The starting design was a helical minibinder of 68 residues, set against TsaE, a tRNA threonylcarbamoyladenosine biosynthesis protein from Spiroplasma.

Target sequence: MQININSLKDSEKLAQILAQFAGPNQVLLLNGPLAAGKTTITKLLLAALGYNELVTSPTFVIMNQYQCPNELTVNHFDFYRLLDNISPEEAEMYLDAANDCYNIIEWPAPIKQYLPLKWVITEITIEVLSTGRLIDIRTTNPGLLANLEEEFYHA

Starting binder: MPRRRYTREQTRRGRRVFRRLVRERLAELRAEGASPEELAAFLRQARQNAALFGDELAEAVDEVEAEQ

Structure prediction before any mutation:
């Protein structure tokens, strides 16, 4: 499905909906060019999950981990510095750390082929427009898809 | 029960990646005029994050720090 994001309030609404469906053994893939708003969505999502401390980019440390309410562990990966490739051995190590967590992955191309098929996968692709963002959302969660359609498409 | 979370090959590769990323970021921070306190803060964060993958990866960050 496609959504237009024209303001911070639209991004907050998207983040609040994503948070309602967040849980362990899930992955949110964030695609888009530099400065597309991937880290902004991540910060808003963590805030919606109840994490109210400093959120920084993990670009140089691969992953930051956040402890959210309701015993939800959130991993924030960024593979920008690993875009050339990762080995199966490296991928297995990163995905072991992702087990039993909610995982937000910026620049997911190097890891995407290794994702467990049984995980819930939501993929967001951001296209930057002159006056906002066009967001393509694909998800294996039918409840999330239905909620997004209700909140962003008029019934 | 396993004494290692990861294989020796995973550990070697993970250590190499973290050393590379930490060295690259330190060089960037220095070129930007980062203070010694800012460099130390980055190294503490990097060590903490590497430790999520195990002590051997955290030690790789310590090795880069000792080179400085």
């Amino acid at each position: 499905m496609q959504i237009n994001i024209n303001s911070l309030k639209d991004s907050e609404k998207l983040a609040q909906i994503l948070a309602q469906f967040a849980g362990p053994n899930q992955v949110l893939l964030l695609n888009g060019p530099l400065a597309a708003g991937k880290t902004t969505i991540t910060k808003l999502l963590l805030a919606a999950l109840g994490y109210n401390e400093l959120v920084t980019s993990p670009t140089f440390v691969i992953m930051n981990q956040y402890q959210c309410p309701n015993e939800l562990t959130v991993n924030h990966f960024d593979f920008y510095r690993l875009l050339d490739n990762i080995s199966p051995e490296e991928a297995e190590m990163y995905l072991d750390a992702a087990n039993d967590c909610y995982n937000i992955i910026e620049w997911p191309a190097p890891i995407k082929q290794y994702l467990p098929l049984k995980w819930v996968i939501t993929e967001i692709t951001i296209e930057v427009l002159s006056t906002g963002r066009l967001i393509d959302i694909r998800t294996t969660n039918p409840g999330l898809l239905a909620n997004l359609e209700e909140e962003f498409y008029h019934a | 029960m396993p004494r290692r979370r990861y294989t020796r090959e995973q550990t070697r590769r993970g250590r190499r990646v973290f050393r590379r990323l930490v060295r690259e970021r330190l060089a960037e921070l220095r070129a930007e005029g980062a203070s010694p306190e800012e460099l130390a803060a980055f190294l503490r964060q990097a060590r903490q994050n590497a430790a999520l993958f195990g002590d051997e990866l955290a030690e790789a960050v310590d090795e880069v720090e000792a080179e400085q």

The binder's first helix ran across target residues F60 to I62, R81 and L82, and reached E89 and E90. Its second helix met the strand from M63 to Q65 and placed F53 against the target's M63, M93, Y94 and A97. In the binder's opening loop, R5 and Y6 engaged target D96.

All structures and binding effects were computed, and experiments might show otherwise. Each candidate was made from, and compared with, the best design so far, called the incumbent.

## Candidate 1: Y6R

Binder Y6 rested on target M93 and D96 and hydrogen-bonded to the latter. Provided Y6R was present, the binder's hold was predicted to loosen. Arginine kept only the M93 contact, and the neighboring R5 lost its salt bridge to D96, among other shifts. Extra positive charge near an acid was apparently no substitute for the well-placed tyrosine.

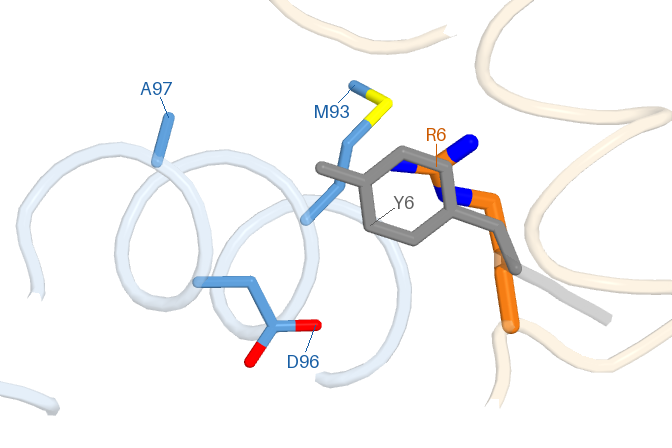
Y6R beside target M93, D96 and A97, with the old side chain gray, the new one orange and target residues blue. Each close-up shows one of several predicted models, with close polar atoms joined by dashes; some don't hold up in repeat predictions, and the text doesn't count them.

## Candidate 2: L21V

In the first helix, L21 lay against target F60, I62 and R81. Taken alone, the L21V variant was expected to bind far less tightly than the incumbent. Valine no longer reached I62, binder F18 lost target V61, and binder R25 came near the like-charged R81. Leucine's length and shape probably helped seat this whole stretch.

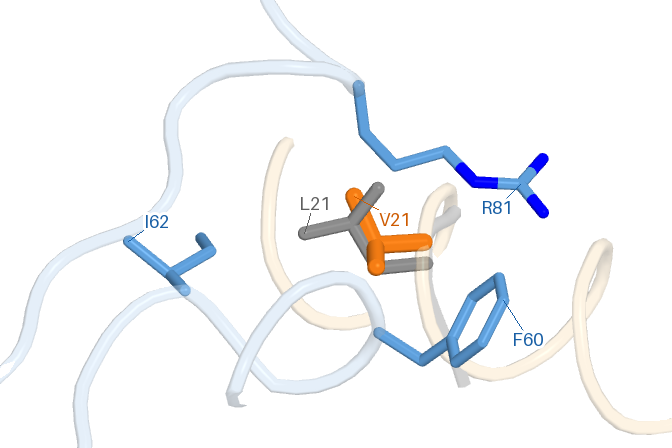
L21V with target F60, I62 and R81.

## Candidate 3: F42M and L52W

In the second helix, F42 touched target F60, while L52 touched M63 and Q65. The modelled effect of F42M with L52W was strongly detrimental. Neither new residue could be placed reliably, so contacts offered no explanation, and the blame could not be divided.

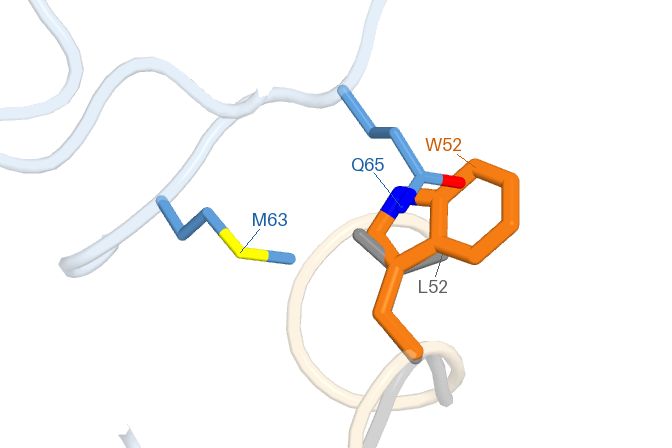
L52W with target M63 and Q65.

## Candidate 4: R5N

The binder's loop residue R5 formed a salt bridge with target D96. With R5N, the modelled complex seemed more loosely bound. Asparagine made no lasting contact, presumably because it lacked both the reach and the charge to pair with the acid.

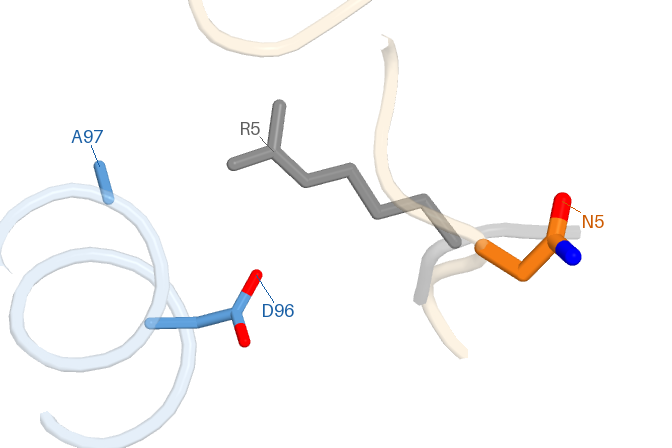
R5N with target D96 and A97.

## Candidate 5: V17I

V17, in the first helix, leaned on target L82. What V17I did was reduce predicted binding. Isoleucine kept L82 and added target E90, while the salt bridge to D96 passed from binder R5 to R4. These contacts did not clearly explain the loss, and the starting design remained the incumbent.

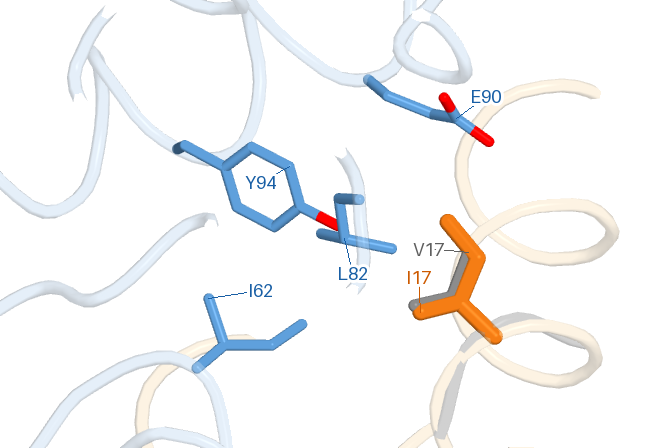
V17I with target I62, L82, E90 and Y94.

## Candidate 6: E28Q and Q45K

E28, in the first helix, touched target F60 and formed a salt bridge with R81; Q45, in the second, hydrogen-bonded to target T56. Provided E28Q and Q45K were both present, the binder's hold was predicted to tighten.

Q28 kept F60 but gave up the salt bridge, and K45 only grazed T56 and N64. The contacts did not account for the gain, and neither mutation could be credited alone. Both were carried forward in the new incumbent.

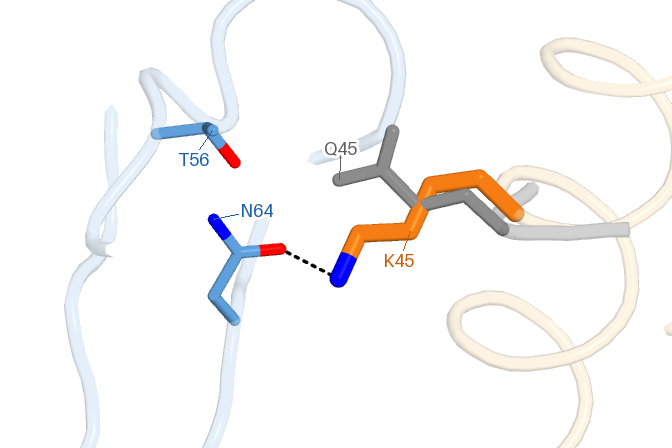
Q45K with target T56 and N64.

## Candidate 7: L21I

Binder L21 still sat against target F60, I62 and R81. On its own, the L21I variant was expected to bind less tightly than the incumbent. Isoleucine retained those partners and added L82, but binder F18 again lost target V61. Both isoleucine and valine branch next to the backbone, which suggested that this shape fitted poorly even when size was preserved.

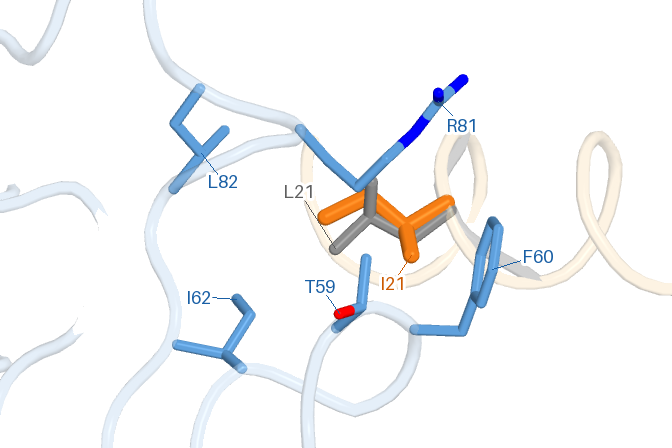
L21I with target F60, I62, R81 and L82.

## Candidate 8: R20N

In the incumbent's first helix, R20 hydrogen-bonded to the backbone of target R81. The computed effect of R20N on binding was severely detrimental. Asparagine found no stable partner, although binder E24 gained contact with target F60. The shorter side chain probably could not span the gap to the target backbone.

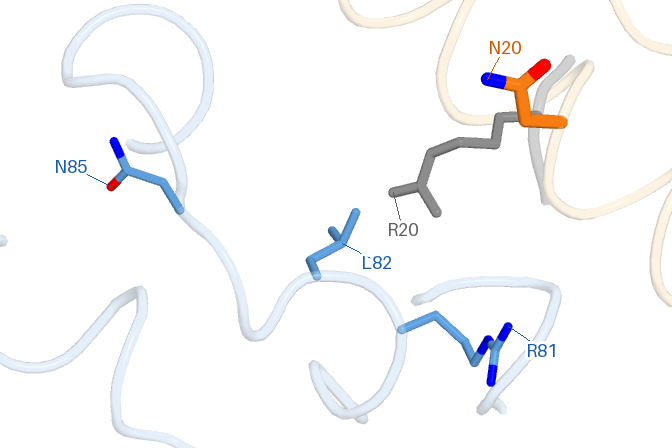
R20N with target R81, L82 and N85.

## Candidate 9: Y6H and L52I

Binder Y6 engaged target M93 and D96, and L52 covered target M63 and Q65. With Y6H and L52I, the modelled complex seemed about as tightly bound, and the incumbent stayed. Isoleucine preserved the strand contacts, histidine kept only M93, and binder R5 lost its salt bridge. Losing these links to D96 was thus not always costly, although one mutation might have offset the other.

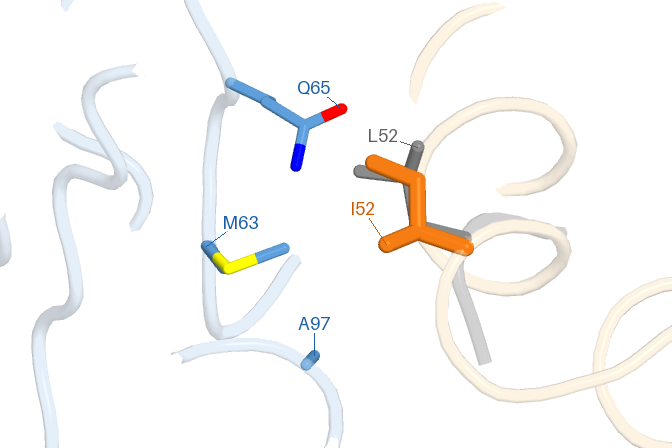
L52I with target M63, Q65 and A97.

## Candidate 10: L21V and L57F

Binder L21 contacted target F60, I62 and R81, while L57, in the third helix, touched target M93. What L21V and L57F did together was sharply reduce predicted binding. V21 kept only F60, and binder F18 lost target V61. F57 stayed on M93, but binder F53 lost that contact. L21V had fared very poorly by itself and might have explained the drop, leaving the role of L57F uncertain.

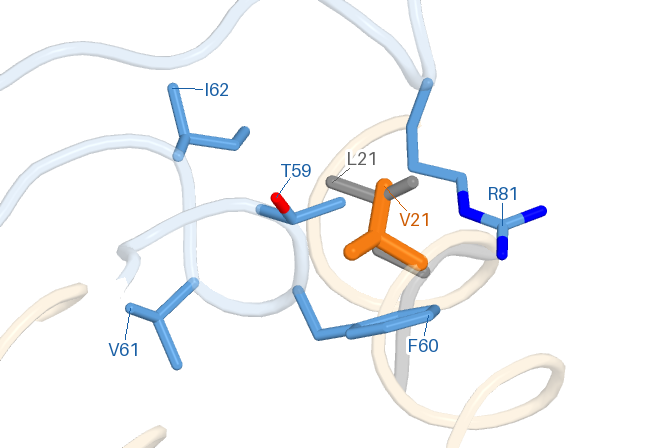
L21V with target F60, V61, I62 and R81.

## Candidate 11: R20Q

This mutation replaced the binder arginine that bonded to the backbone of target R81. Provided R20Q was present, the binder's hold was expected to loosen. Glutamine made no persistent contact, though the penalty was smaller than with asparagine. Both amides lost the bond, suggesting that arginine's length and charged tip mattered.

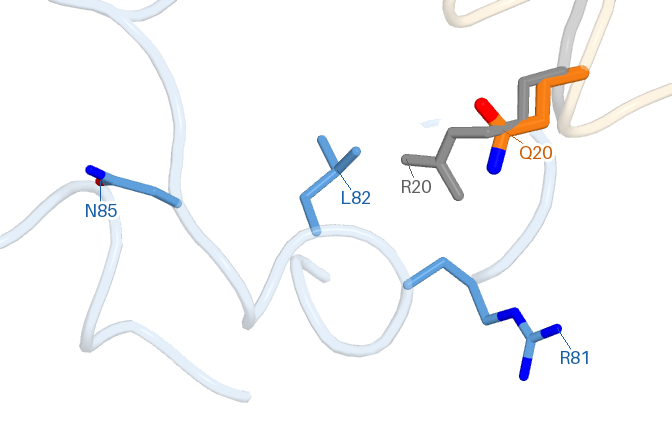
R20Q with target R81, L82 and N85.

## Candidate 12: Q10D and F53W

Q10, in the first helix, hydrogen-bonded to target E92 and the backbone of E89. F53, in the second, nestled among target M63, M93, Y94 and A97. Taken as a pair, Q10D and F53W gave a variant predicted to bind far less tightly than the incumbent.

No dependable bound arrangement emerged. Aspartate might have been repelled by the glutamates, or tryptophan might have overfilled the hydrophobic site, but neither cause was isolated.

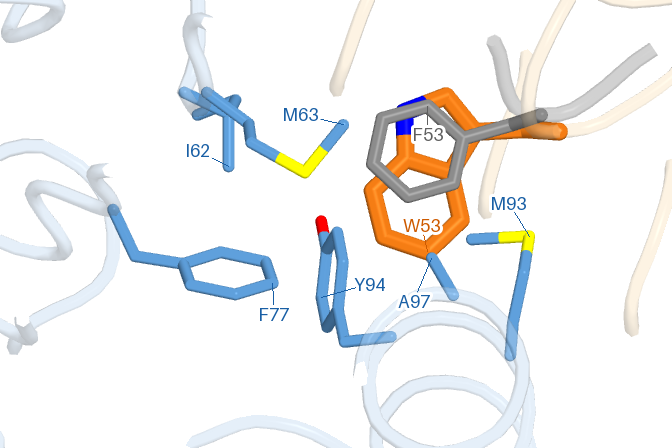
F53W with target M63, M93, Y94 and A97.

## Candidate 13: L52K and L57I

Binder L52 lay over target M63 and Q65, and L57 met target M93. The effect of L52K with L57I on computed binding was detrimental. Both replacements kept their partners, but binder F53 lost target A97. A charge beside M63 or a small displacement of F53 could have been responsible.

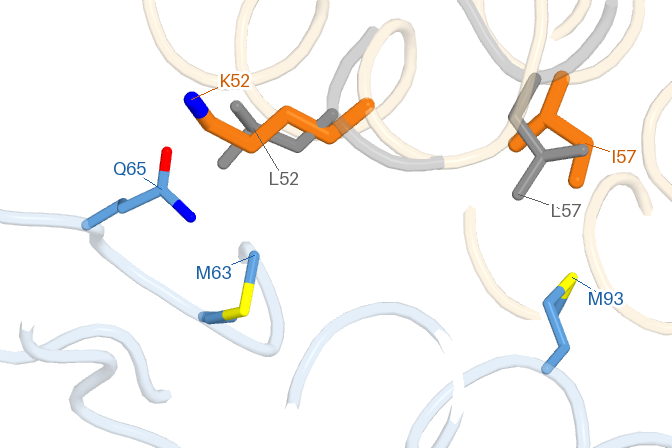
L52K and L57I with target M63, Q65 and M93.

## Candidate 14: E9V and R13I

Early in the first helix, E9 brushed target E89, and R13 rested on target S87 and E90. With E9V and R13I, the modelled complex seemed roughly as tightly bound, so neither was kept. V9 still skimmed E89, I13 retained only E90, and binder F53 lost target M93. These positions appeared tolerant, unless opposing effects had cancelled.

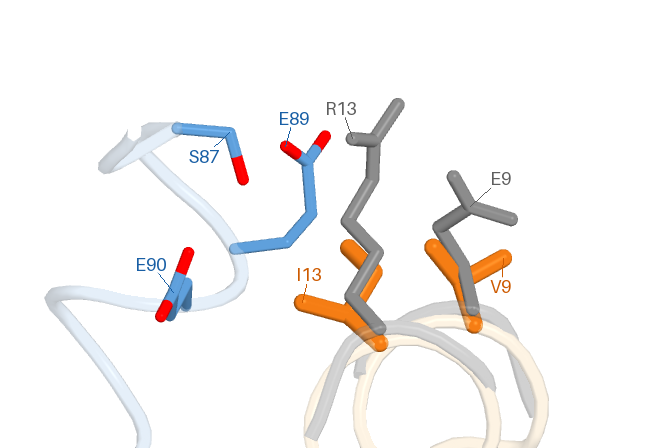
R13I and E9V with target S87, E89 and E90.

## Candidate 15: Y6F and Q10K

Binder Y6 met target M93 and D96, while Q10 bonded to target E89 and E92. What Y6F and Q10K did was weaken predicted binding. Phenylalanine, lacking the hydroxyl, held no steady contact. K10 touched E89 and M93 and paired with D96, but lost glutamine's hydrogen bonds. Binder R5 and R20 also lost their polar links, so the new salt bridge probably fell short of replacing the old network.

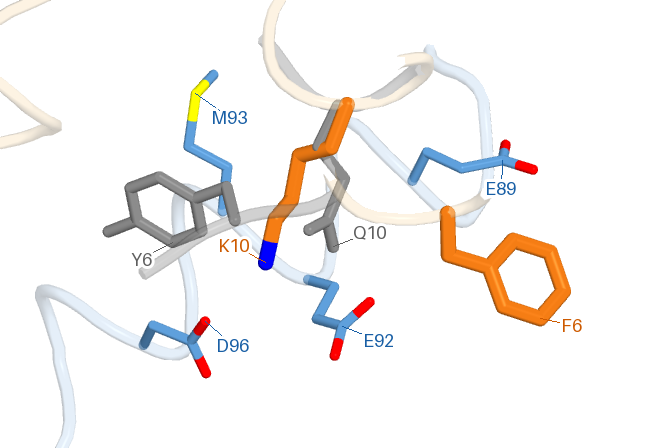
Q10K and Y6F with target E89, E92, M93 and D96.

## Candidate 16: N49S

In the second helix, N49 touched target V61 and hydrogen-bonded to N64 and the backbone of M63. Provided N49S was present, the binder's hold was predicted to tighten. Serine preserved all these interactions, and binder F42 and K45 now reached V61. The smaller side chain may have let the helix settle closer. This candidate became the incumbent.

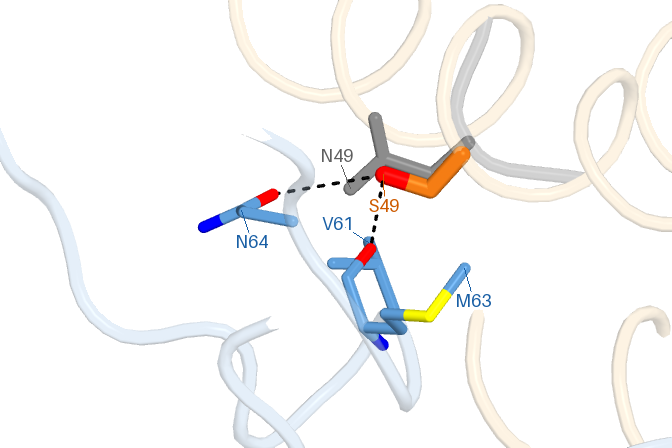
N49S with target V61, M63 and N64.

## The resulting design

The best design carried E28Q, Q45K and N49S, and was predicted to bind far better than the start. In its confidently modelled interface, binder K45 also hydrogen-bonded to target T56 and the backbone of S57.

Final binder: MPRRRYTREQTRRGRRVFRRLVRERLAQLRAEGASPEELAAFLRKARQSAALFGDELAEAVDEVEAEQ

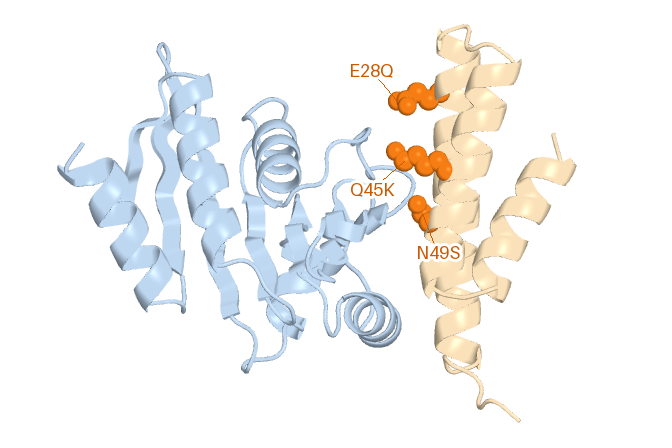
The final complex, with the target pale blue, the binder pale orange and the mutated side chains as orange spheres.

The predictions favored a binder that covered two hydrophobic patches: the target's F60 to I62 with F18, L21 and F42, and the region around target M63 and M93 with L52, F53 and L57. Leucine was preferred at 21, small hydrogen-bonding serine at 49, and glutamine at 28 together with lysine at 45. Around this core, the favored polar anchors were R20 for the target's R81 backbone, R5 and Y6 for target D96 and, less certainly, Q10 for target E89 and E92.

The predictions disfavored valine or isoleucine at binder position 21, isoleucine at 17, amides at 20, asparagine at 5 and arginine at 6. Larger aromatics at 52, 53 or 57 and charges at 10 or 52 also warranted caution, although each was tried only alongside another mutation.